# Reading a Nanobody Interface on a Copper-Binding Domain

The target is the Blue (type 1) copper domain-containing protein from Pseudomonadota, and the binder is a nanobody, with each chain numbered sequentially from its first residue.

Target sequence: MVTTSAYAADEHIVEITGFKFVPATITVKAGDTITWLNKDIAPHTATADDSSFDTGLLKQNESGSITVTENQTIAYFCKFHPSMKASLTVK

Starting nanobody sequence: QVQLQESGGGLVQAGGSLRLSCAASGSFHSIDVMGWYRQAPGKEREFVATIDSRGNTEYADSVKGRFTISRDNAKNTVYLQMNSLKPEDTAVYYCAVTDYDPVLDEVDTLYWGQGTQVTVSS

This is the structural model for those sequences.
Amino acid sequence: MVTTSAYAADEHIVEITGFKFVPATITVKAGDTITWLNKDIAPHTATADDSSFDTGLLKQNESGSITVTENQTIAYFCKFHPSMKASLTVK
Amino acid sequence: QVQLQESGGGLVQAGGSLRLSCAASGSFHSIDVMGWYRQAPGKEREFVATIDSRGNTEYADSVKGRFTISRDNAKNTVYLQMNSLKPEDTAVYYCAVTDYDPVLDEVDTLYWGQGTQVTVSS
Repeated sequence: MVTTSAYAADEHIVEITGFKFVPATITVKAGDTITWLNKDIAPHTATADDSSFDTGLLKQNESGSITVTENQTIAYFCKFHPSMKASLTVK
Repeated sequence: QVQLQESGGGLVQAGGSLRLSCAASGSFHSIDVMGWYRQAPGKEREFVATIDSRGNTEYADSVKGRFTISRDNAKNTVYLQMNSLKPEDTAVYYCAVTDYDPVLDEVDTLYWGQGTQVTVSS
């Protein structure tokens, strides 16, 4: 019997609230989806330091998503509020 | 704890100008993002503008070109210069600031002011 190793891709929610990414660090698997949901009244972005992703501007209650594919760690920030920092690790 | 004192609101005719001020005082690590928000009767509070400690600014589309946010870091005070005011700018304007903890490298708390009324008559 050939087992099909189609692991279910997970969705990970990162909330943007109080000028913070919550959680500020996450570990995910290749193929997973990461979704940022902006709960702040102020608009924010999740923008990778290495430019590999940018959600663009997320107004209040807007969301943006990426699918991760490579085993790596990516730091990211809000480009309008650079003290808002976070990271994700793909294993 | 941070206390915020807003001032500068009032009644003005359409096309006029007002300058809002908000001073932060009390006990905090580092005041980082300072901003203005507004709430018109029957509407949700909405974003107007922010400025961080490095001077990065962001504006709502509805106020770009008319409003200017600025700050005086020595006084921990943020300003909103409002020009070319329209009746739809009528709202209570709220100041808000973040307290940033450099030891933890994160925002500790977001503080809100009590608000100041701006009324723009046609």

Every structure and every binding effect below is computed from models, not measured, and should be read as a prediction.

## CDR2 and CDR3 around F80 and F19

The first variant carries the mutation T57->I in CDR2 of the nanobody. In the starting design, T57 only grazes the target's F80. The exchange swaps a small polar side chain for a larger, greasy one. It is predicted to be beneficial, so I57 enters the parent sequence. The modelled contacts offer little explanation, because I57 grazes F80 just as T57 did. A nonpolar side chain may simply suit the neighborhood of an aromatic residue better.

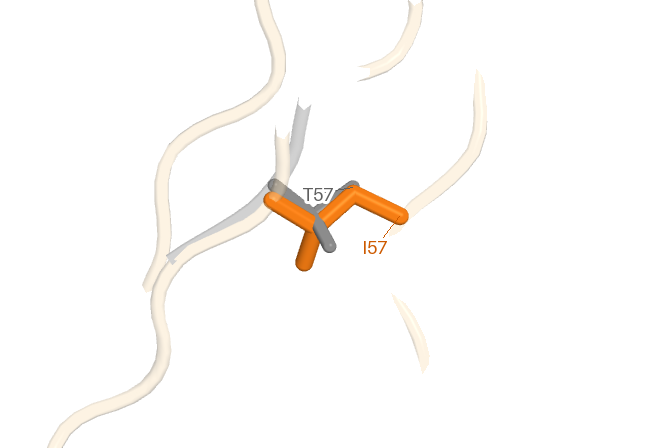
Close-up of T57->I, with the old side chain in gray and the new one in orange; no target residue (blue) is close enough to be drawn. Each close-up shows one of several predicted models, with close polar atoms joined by dashes; the discussion ignores those that don't recur across predictions.

The next variant turns to CDR3 with V107->P. V107 lies against the target's F19 and K20, and proline would replace a flexible residue with a rigid ring. Computed binding goes down sharply, and the parent sequence keeps V107. The model no longer settles on a dependable placement for the binder, so no new contacts can be read. Proline restricts the backbone, which may be what this loop fails to accommodate here.

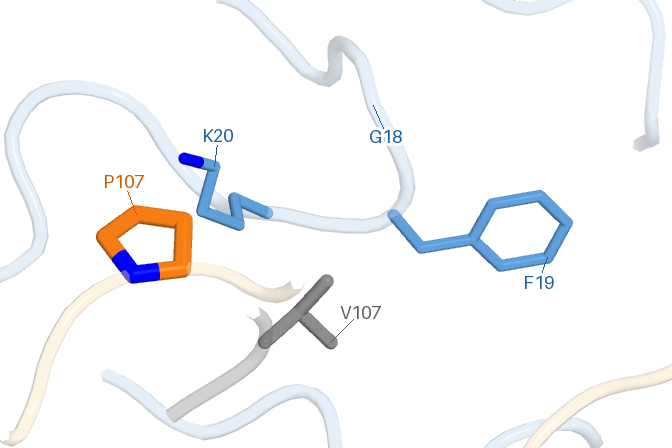
Close-up of V107->P, laid onto the earlier design's pose, with target residues G18, F19 and K20.

Back in CDR2, D52->L replaces an acidic side chain with a nonpolar one. D52 lightly touches the target's F80, H81 and P82. The mutation is predicted to be strongly deleterious and is not carried forward. L52 does rest against H81, and the backbone of the binder's D108 gains a hydrogen bond to K20, but the neighboring T50 loses its hydrogen bond to H81. The likely reading is that greasy contact with H81 does not make up for lost polar interactions.

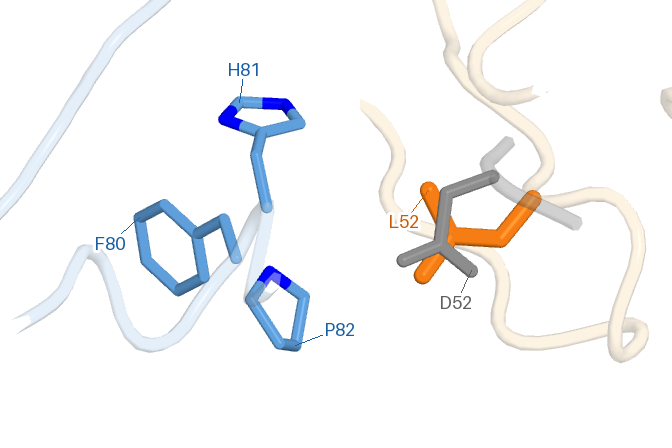
Close-up of D52->L, with target residues F80, H81 and P82.

N56->W is a change of size as much as of chemistry. N56, also in CDR2, sits against the target's F80, and tryptophan offers a far larger aromatic surface. Even so, computed binding goes down, and N56 remains. W56 still touches F80 and adds contact with K79, so the contact list does not account for the loss. The bulk of the new ring may cost more than its extra contact returns.

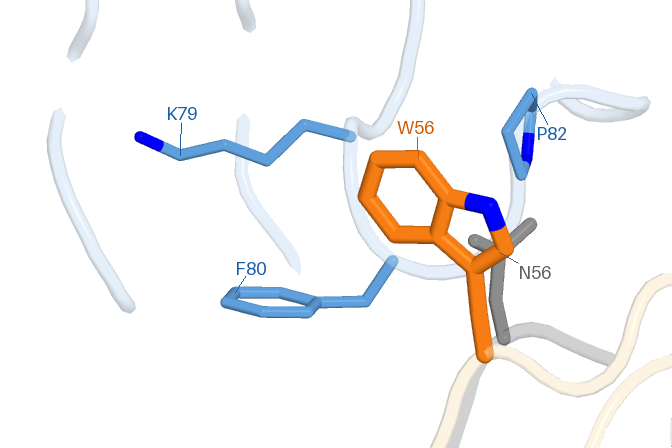
Close-up of N56->W, with target residues K79, F80 and P82.

The following variant combines two conservative mutations, E58->D in CDR2 and D105->E in CDR3. E58 rests on the target's F80, while D105 forms a salt bridge with K85. One acid is shortened and the other lengthened, with both charges kept. The pair is predicted to be very harmful, and neither change is retained. D58 still meets F80, and N56 gains contact with P82, but E105 has no lasting contact with the target. Losing the salt bridge is a plausible cause, though the two mutations are not separated here.

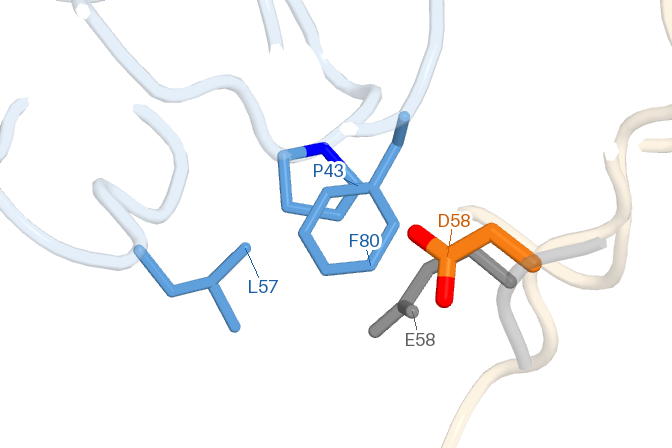
Close-up of E58->D, with target residues P43, L57 and F80.

## CDR1 and CDR3 around F19 and H81

Two adjacent CDR1 residues change together in the next variant, D32->Y and V33->A. D32 hydrogen-bonds to the target's S83, and V33 nestles against F19 and H81. The double mutation is predicted to be strongly deleterious, so both original residues stay.

The binder moves in the model. Y32 now lies on F80 and P82, while A33 merely brushes F80 and H81. Y37 gains contact with P43, F47 with L57, and T50 with F80, but F47 leaves I41 and A42, and T50 loses its hydrogen bond to H81. One inference is that the original pose depends on the small acid, the valine, or both.

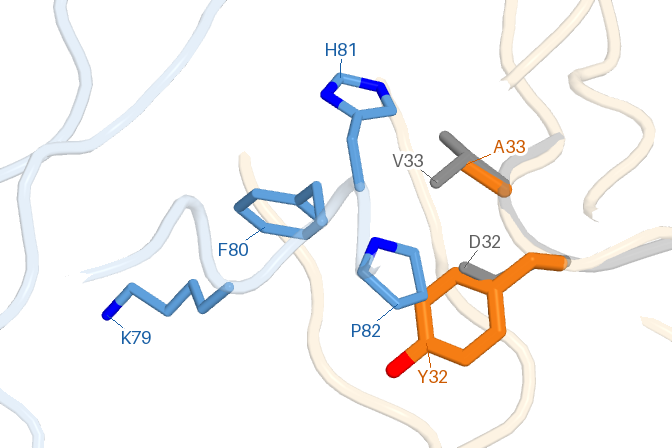
Close-up of D32->Y and V33->A, with the old binder laid onto the new pose and target residues K79, F80, H81 and P82.

V33->G examines the second of those positions alone. V33 fills space beside the target's F19 and H81, and glycine has no side chain to put there. Computed binding goes down by a large margin, and the parent sequence is unchanged. G33 keeps no stable contact with the target, and V107 also loses its contact with K20. The missing nonpolar side chain is the probable reason.

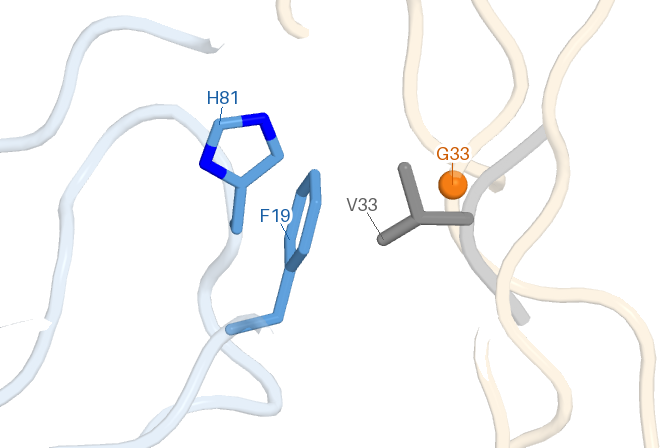
Close-up of V33->G, with target residues F19 and H81.

Position 107 returns with V107->A, a milder trimming of the side chain that rests against the target's F19 and K20. Alanine keeps the nonpolar character but gives up much of the size. The mutation is predicted to be very harmful, and V107 is kept. The model finds no trustworthy placement, so the new contacts cannot be described. The smaller side chain may leave too little surface for F19.

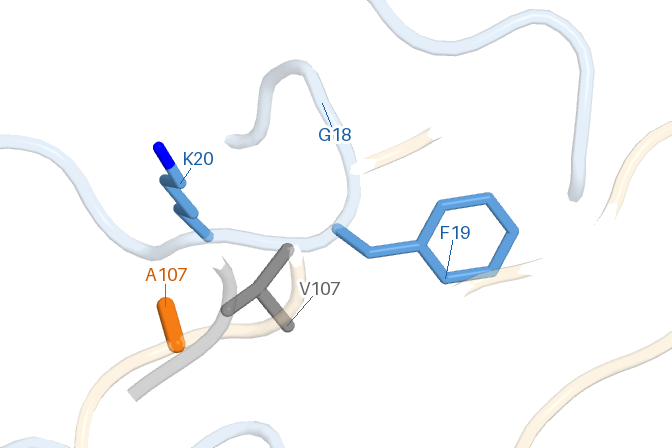
Close-up of V107->A, with target residues G18, F19 and K20.

## CDR2 and CDR3 along H81 and S83

The next variant pairs T50->Y in CDR2 with Y100->R in CDR3. T50 hydrogen-bonds to the target's H81, and Y100 lies against S83. One position gains a bulky ring, while the other trades a ring for a positive charge. Together they are predicted to be strongly deleterious, and neither is adopted. The binder has no reliable modelled position. Tyrosine may be too large for the place of T50, but the pair does not show which mutation does the damage.

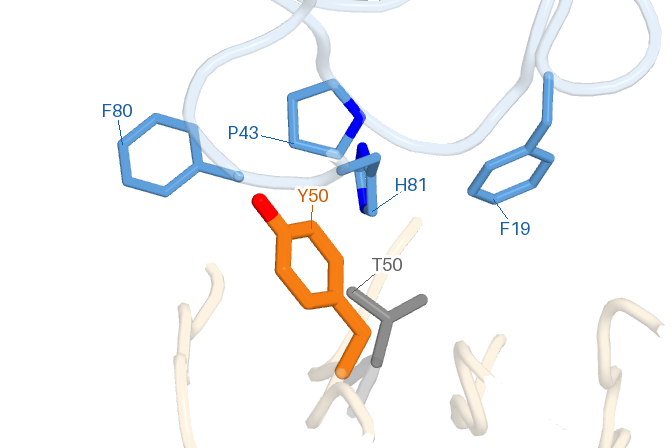
Close-up of T50->Y, with target residues F19, P43, F80 and H81.

Another pair joins D52->V in CDR2 to Y100->E in CDR3. D52 makes light contact with the target's F80, H81 and P82, and Y100 again rests on S83. An acid is removed at one site and introduced at the other. Computed binding goes down greatly, leaving the parent sequence intact. The pose is again too uncertain to interpret. Losing the polar group at 52 would fit the earlier result with leucine, yet the new charge at 100 could be equally to blame.

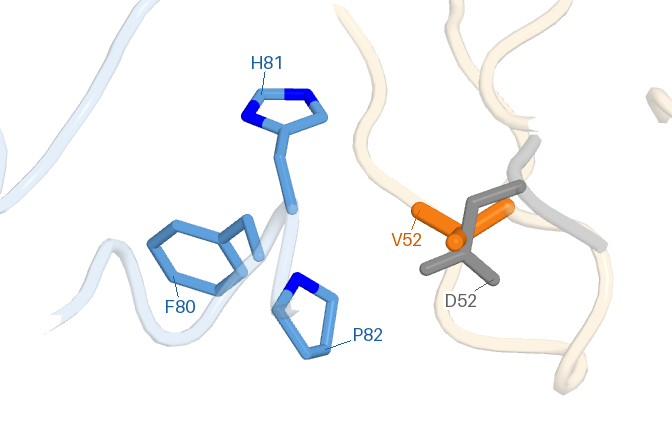
Close-up of D52->V, with target residues F80, H81 and P82.

T109->D concerns a CDR3 residue with no stable contact with the target. The mutation adds a negative charge right beside the binder's own D108. It is predicted to be harmful, and T109 stays. D109 makes no stable target contact either, so the interface does not explain the result. Repulsion between neighboring acids in the loop is one possibility.

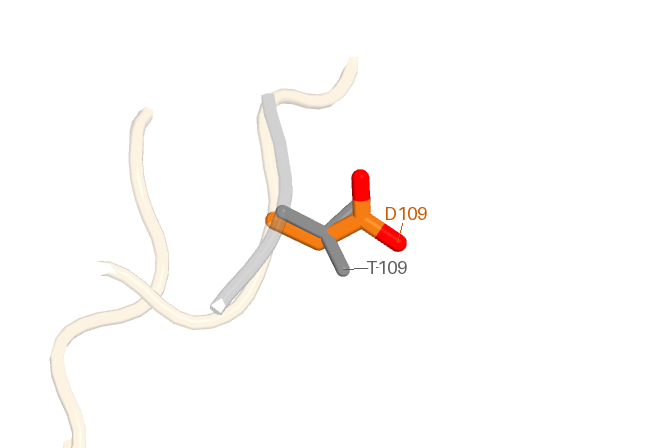
Close-up of T109->D; no target residue is close enough to be drawn.

## Positions 58, 107 and 110

E58->L and V107->P are now made together. E58 sits on the target's F80, and V107 on F19 and K20. The first mutation exchanges an acid for a nonpolar side chain, and the second brings back the proline tried earlier beside E58. This time the combination is predicted to be beneficial, and both mutations join the parent sequence.

L58 reaches P43 and L57 as well as F80, P107 meets F19, S83 and M84, and the backbone of D108 gains a hydrogen bond to K20. Since proline alone was predicted to be very harmful, its effect seems to depend on context. Leucine's nonpolar contacts may supply what was missing, but E58->L is never tested by itself.

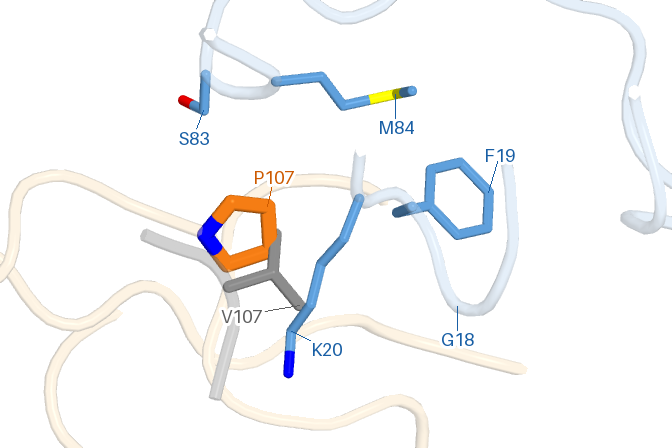
Close-up of V107->P, with target residues G18, F19, K20, S83 and M84.

The next variant makes D99->G and L110->Q, both in CDR3. D99 has no stable contact with the target, whereas L110 lies against F19. The pair removes a charge and makes a nonpolar position polar. It is predicted to be neutral, so the parent sequence is not replaced. Q110 still rests on F19. P107 gains contact with K20, while the D108 backbone loses its hydrogen bond to the same residue. These opposing changes may roughly balance.

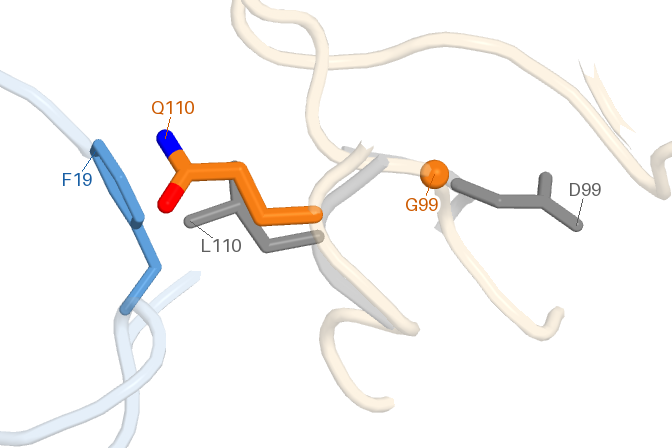
Close-up of L110->Q and D99->G, with target residue F19.

V33->L and L110->D alter two residues that share the target's F19, with V33 also touching H81. Leucine enlarges one nonpolar side chain, and aspartate puts a charge in place of the other. The double mutation is predicted to be strongly deleterious, and both are dropped. No dependable pose emerges. A charged group facing aromatic F19 is an unfavorable exchange for leucine, though the larger residue at 33 may contribute too.

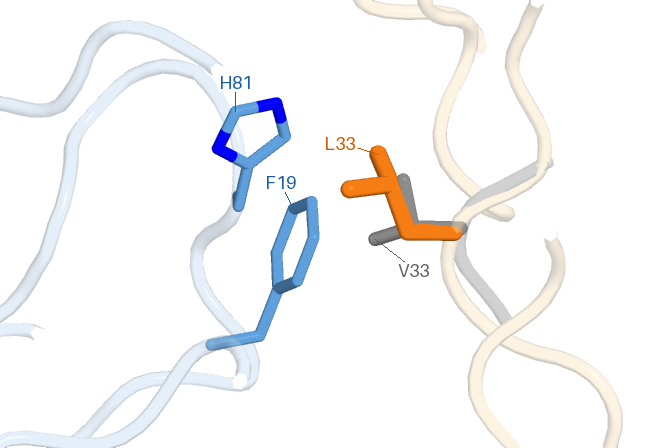
Close-up of V33->L, laid onto the earlier design's pose, with target residues F19 and H81.

In the next variant, L58->K and D105->Y change together. L58 covers the target's P43, L57 and F80, and D105 holds its salt bridge with K85. Lysine brings a positive charge to a nonpolar site, while tyrosine removes a negative one. Computed binding goes down steeply, and the parent sequence holds. The model gives no firm placement. Both replacements look chemically unfavorable, and their separate shares remain unknown.

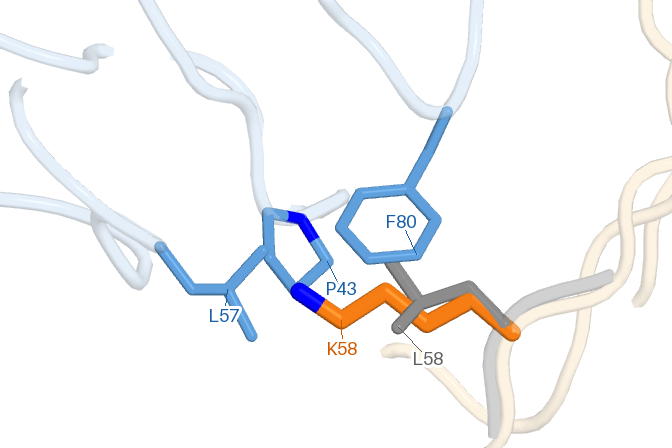
Close-up of L58->K, laid onto the earlier design's pose, with target residues P43, L57 and F80.

## CDR3 support and the CDR1 acid

D99->G now appears without a partner. D99 still has no stable target contact of its own, so any influence must be indirect. The mutation is predicted to be deleterious, and D99 is retained. N56 loses contact with F80, Y100 with S83, and D105 its salt bridge with K85. Glycine's flexibility may loosen the loop that positions such residues. Since the earlier pair with Q110 was neutral, the cost may depend on its surroundings.

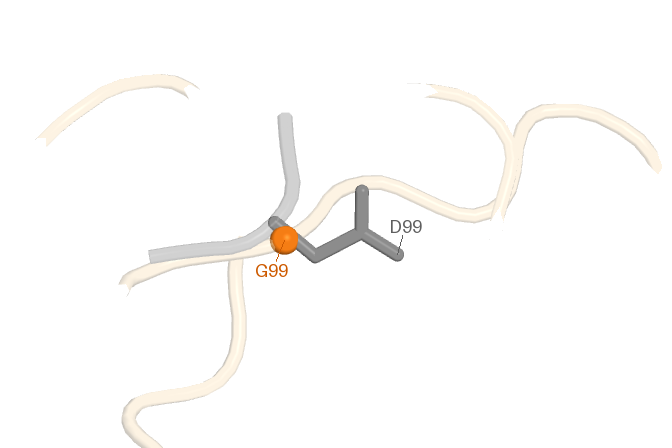
Close-up of D99->G; no target residue is close enough to be drawn.

D32->H isolates the CDR1 acid that hydrogen-bonds to the target's S83. Histidine is larger and lacks the carboxylate. The mutation is predicted to be very harmful, leaving D32 in place. H32 finds no stable target contact, and the binder shifts. P107 gains contact with K20, and D108 gains contact with F19 and a hydrogen bond to S83, but V33 leaves F19 and F47 leaves I41 and A42. Loss of the small acid is the likely trigger.

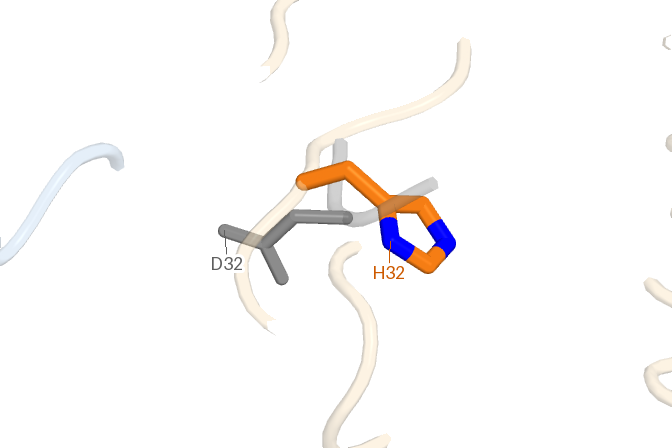
Close-up of D32->H, with the old binder laid onto the new pose; no target residue is close enough to be drawn.

## The complete design

The overall best design carries T57->I, E58->L and V107->P, and its computed binding is far better than that of the starting nanobody.

Final nanobody sequence: QVQLQESGGGLVQAGGSLRLSCAASGSFHSIDVMGWYRQAPGKEREFVATIDSRGNILYADSVKGRFTISRDNAKNTVYLQMNSLKPEDTAVYYCAVTDYDPVLDEPDTLYWGQGTQVTVSS

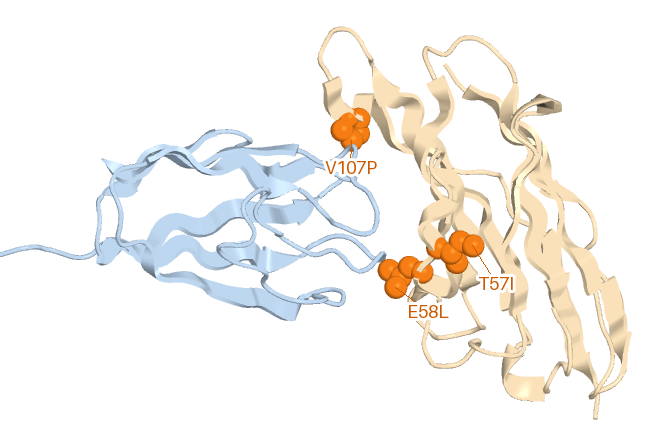
The whole final complex, with the target in pale blue, the binder in pale orange and the side chains that differ from the start as orange spheres.

## What this target wants from a binder

The predictions favor nonpolar side chains around the target's F19: valine at 33, proline at 107 and leucine at 110. Glycine at 33 is clearly disfavored. Proline at 107 is favored only alongside L58, and alanine there was poor in the earlier background. Position 110 seems to tolerate glutamine when D99 is also changed.

Near H81 and S83, small polar or acidic residues are favored. D32 is the best supported, and T50 and D52 fit the same pattern. Y100 also rests on S83, but its replacements were tested only in pairs. For K85, an acid of aspartate's length at 105 looks best, again with the doubt that paired mutations leave.

Around P43, L57 and F80, leucine at 58 is favored in combination with P107, while N56 is preferred to a bulky tryptophan. The framework residues Y37, R45, F47 and W112 cover the target's I41 region in the model, but none was mutated.

The predictions advise against trimming V33, replacing D32, and adding bulk at 56. They also caution against changing D99 or T109 merely because neither touches the target.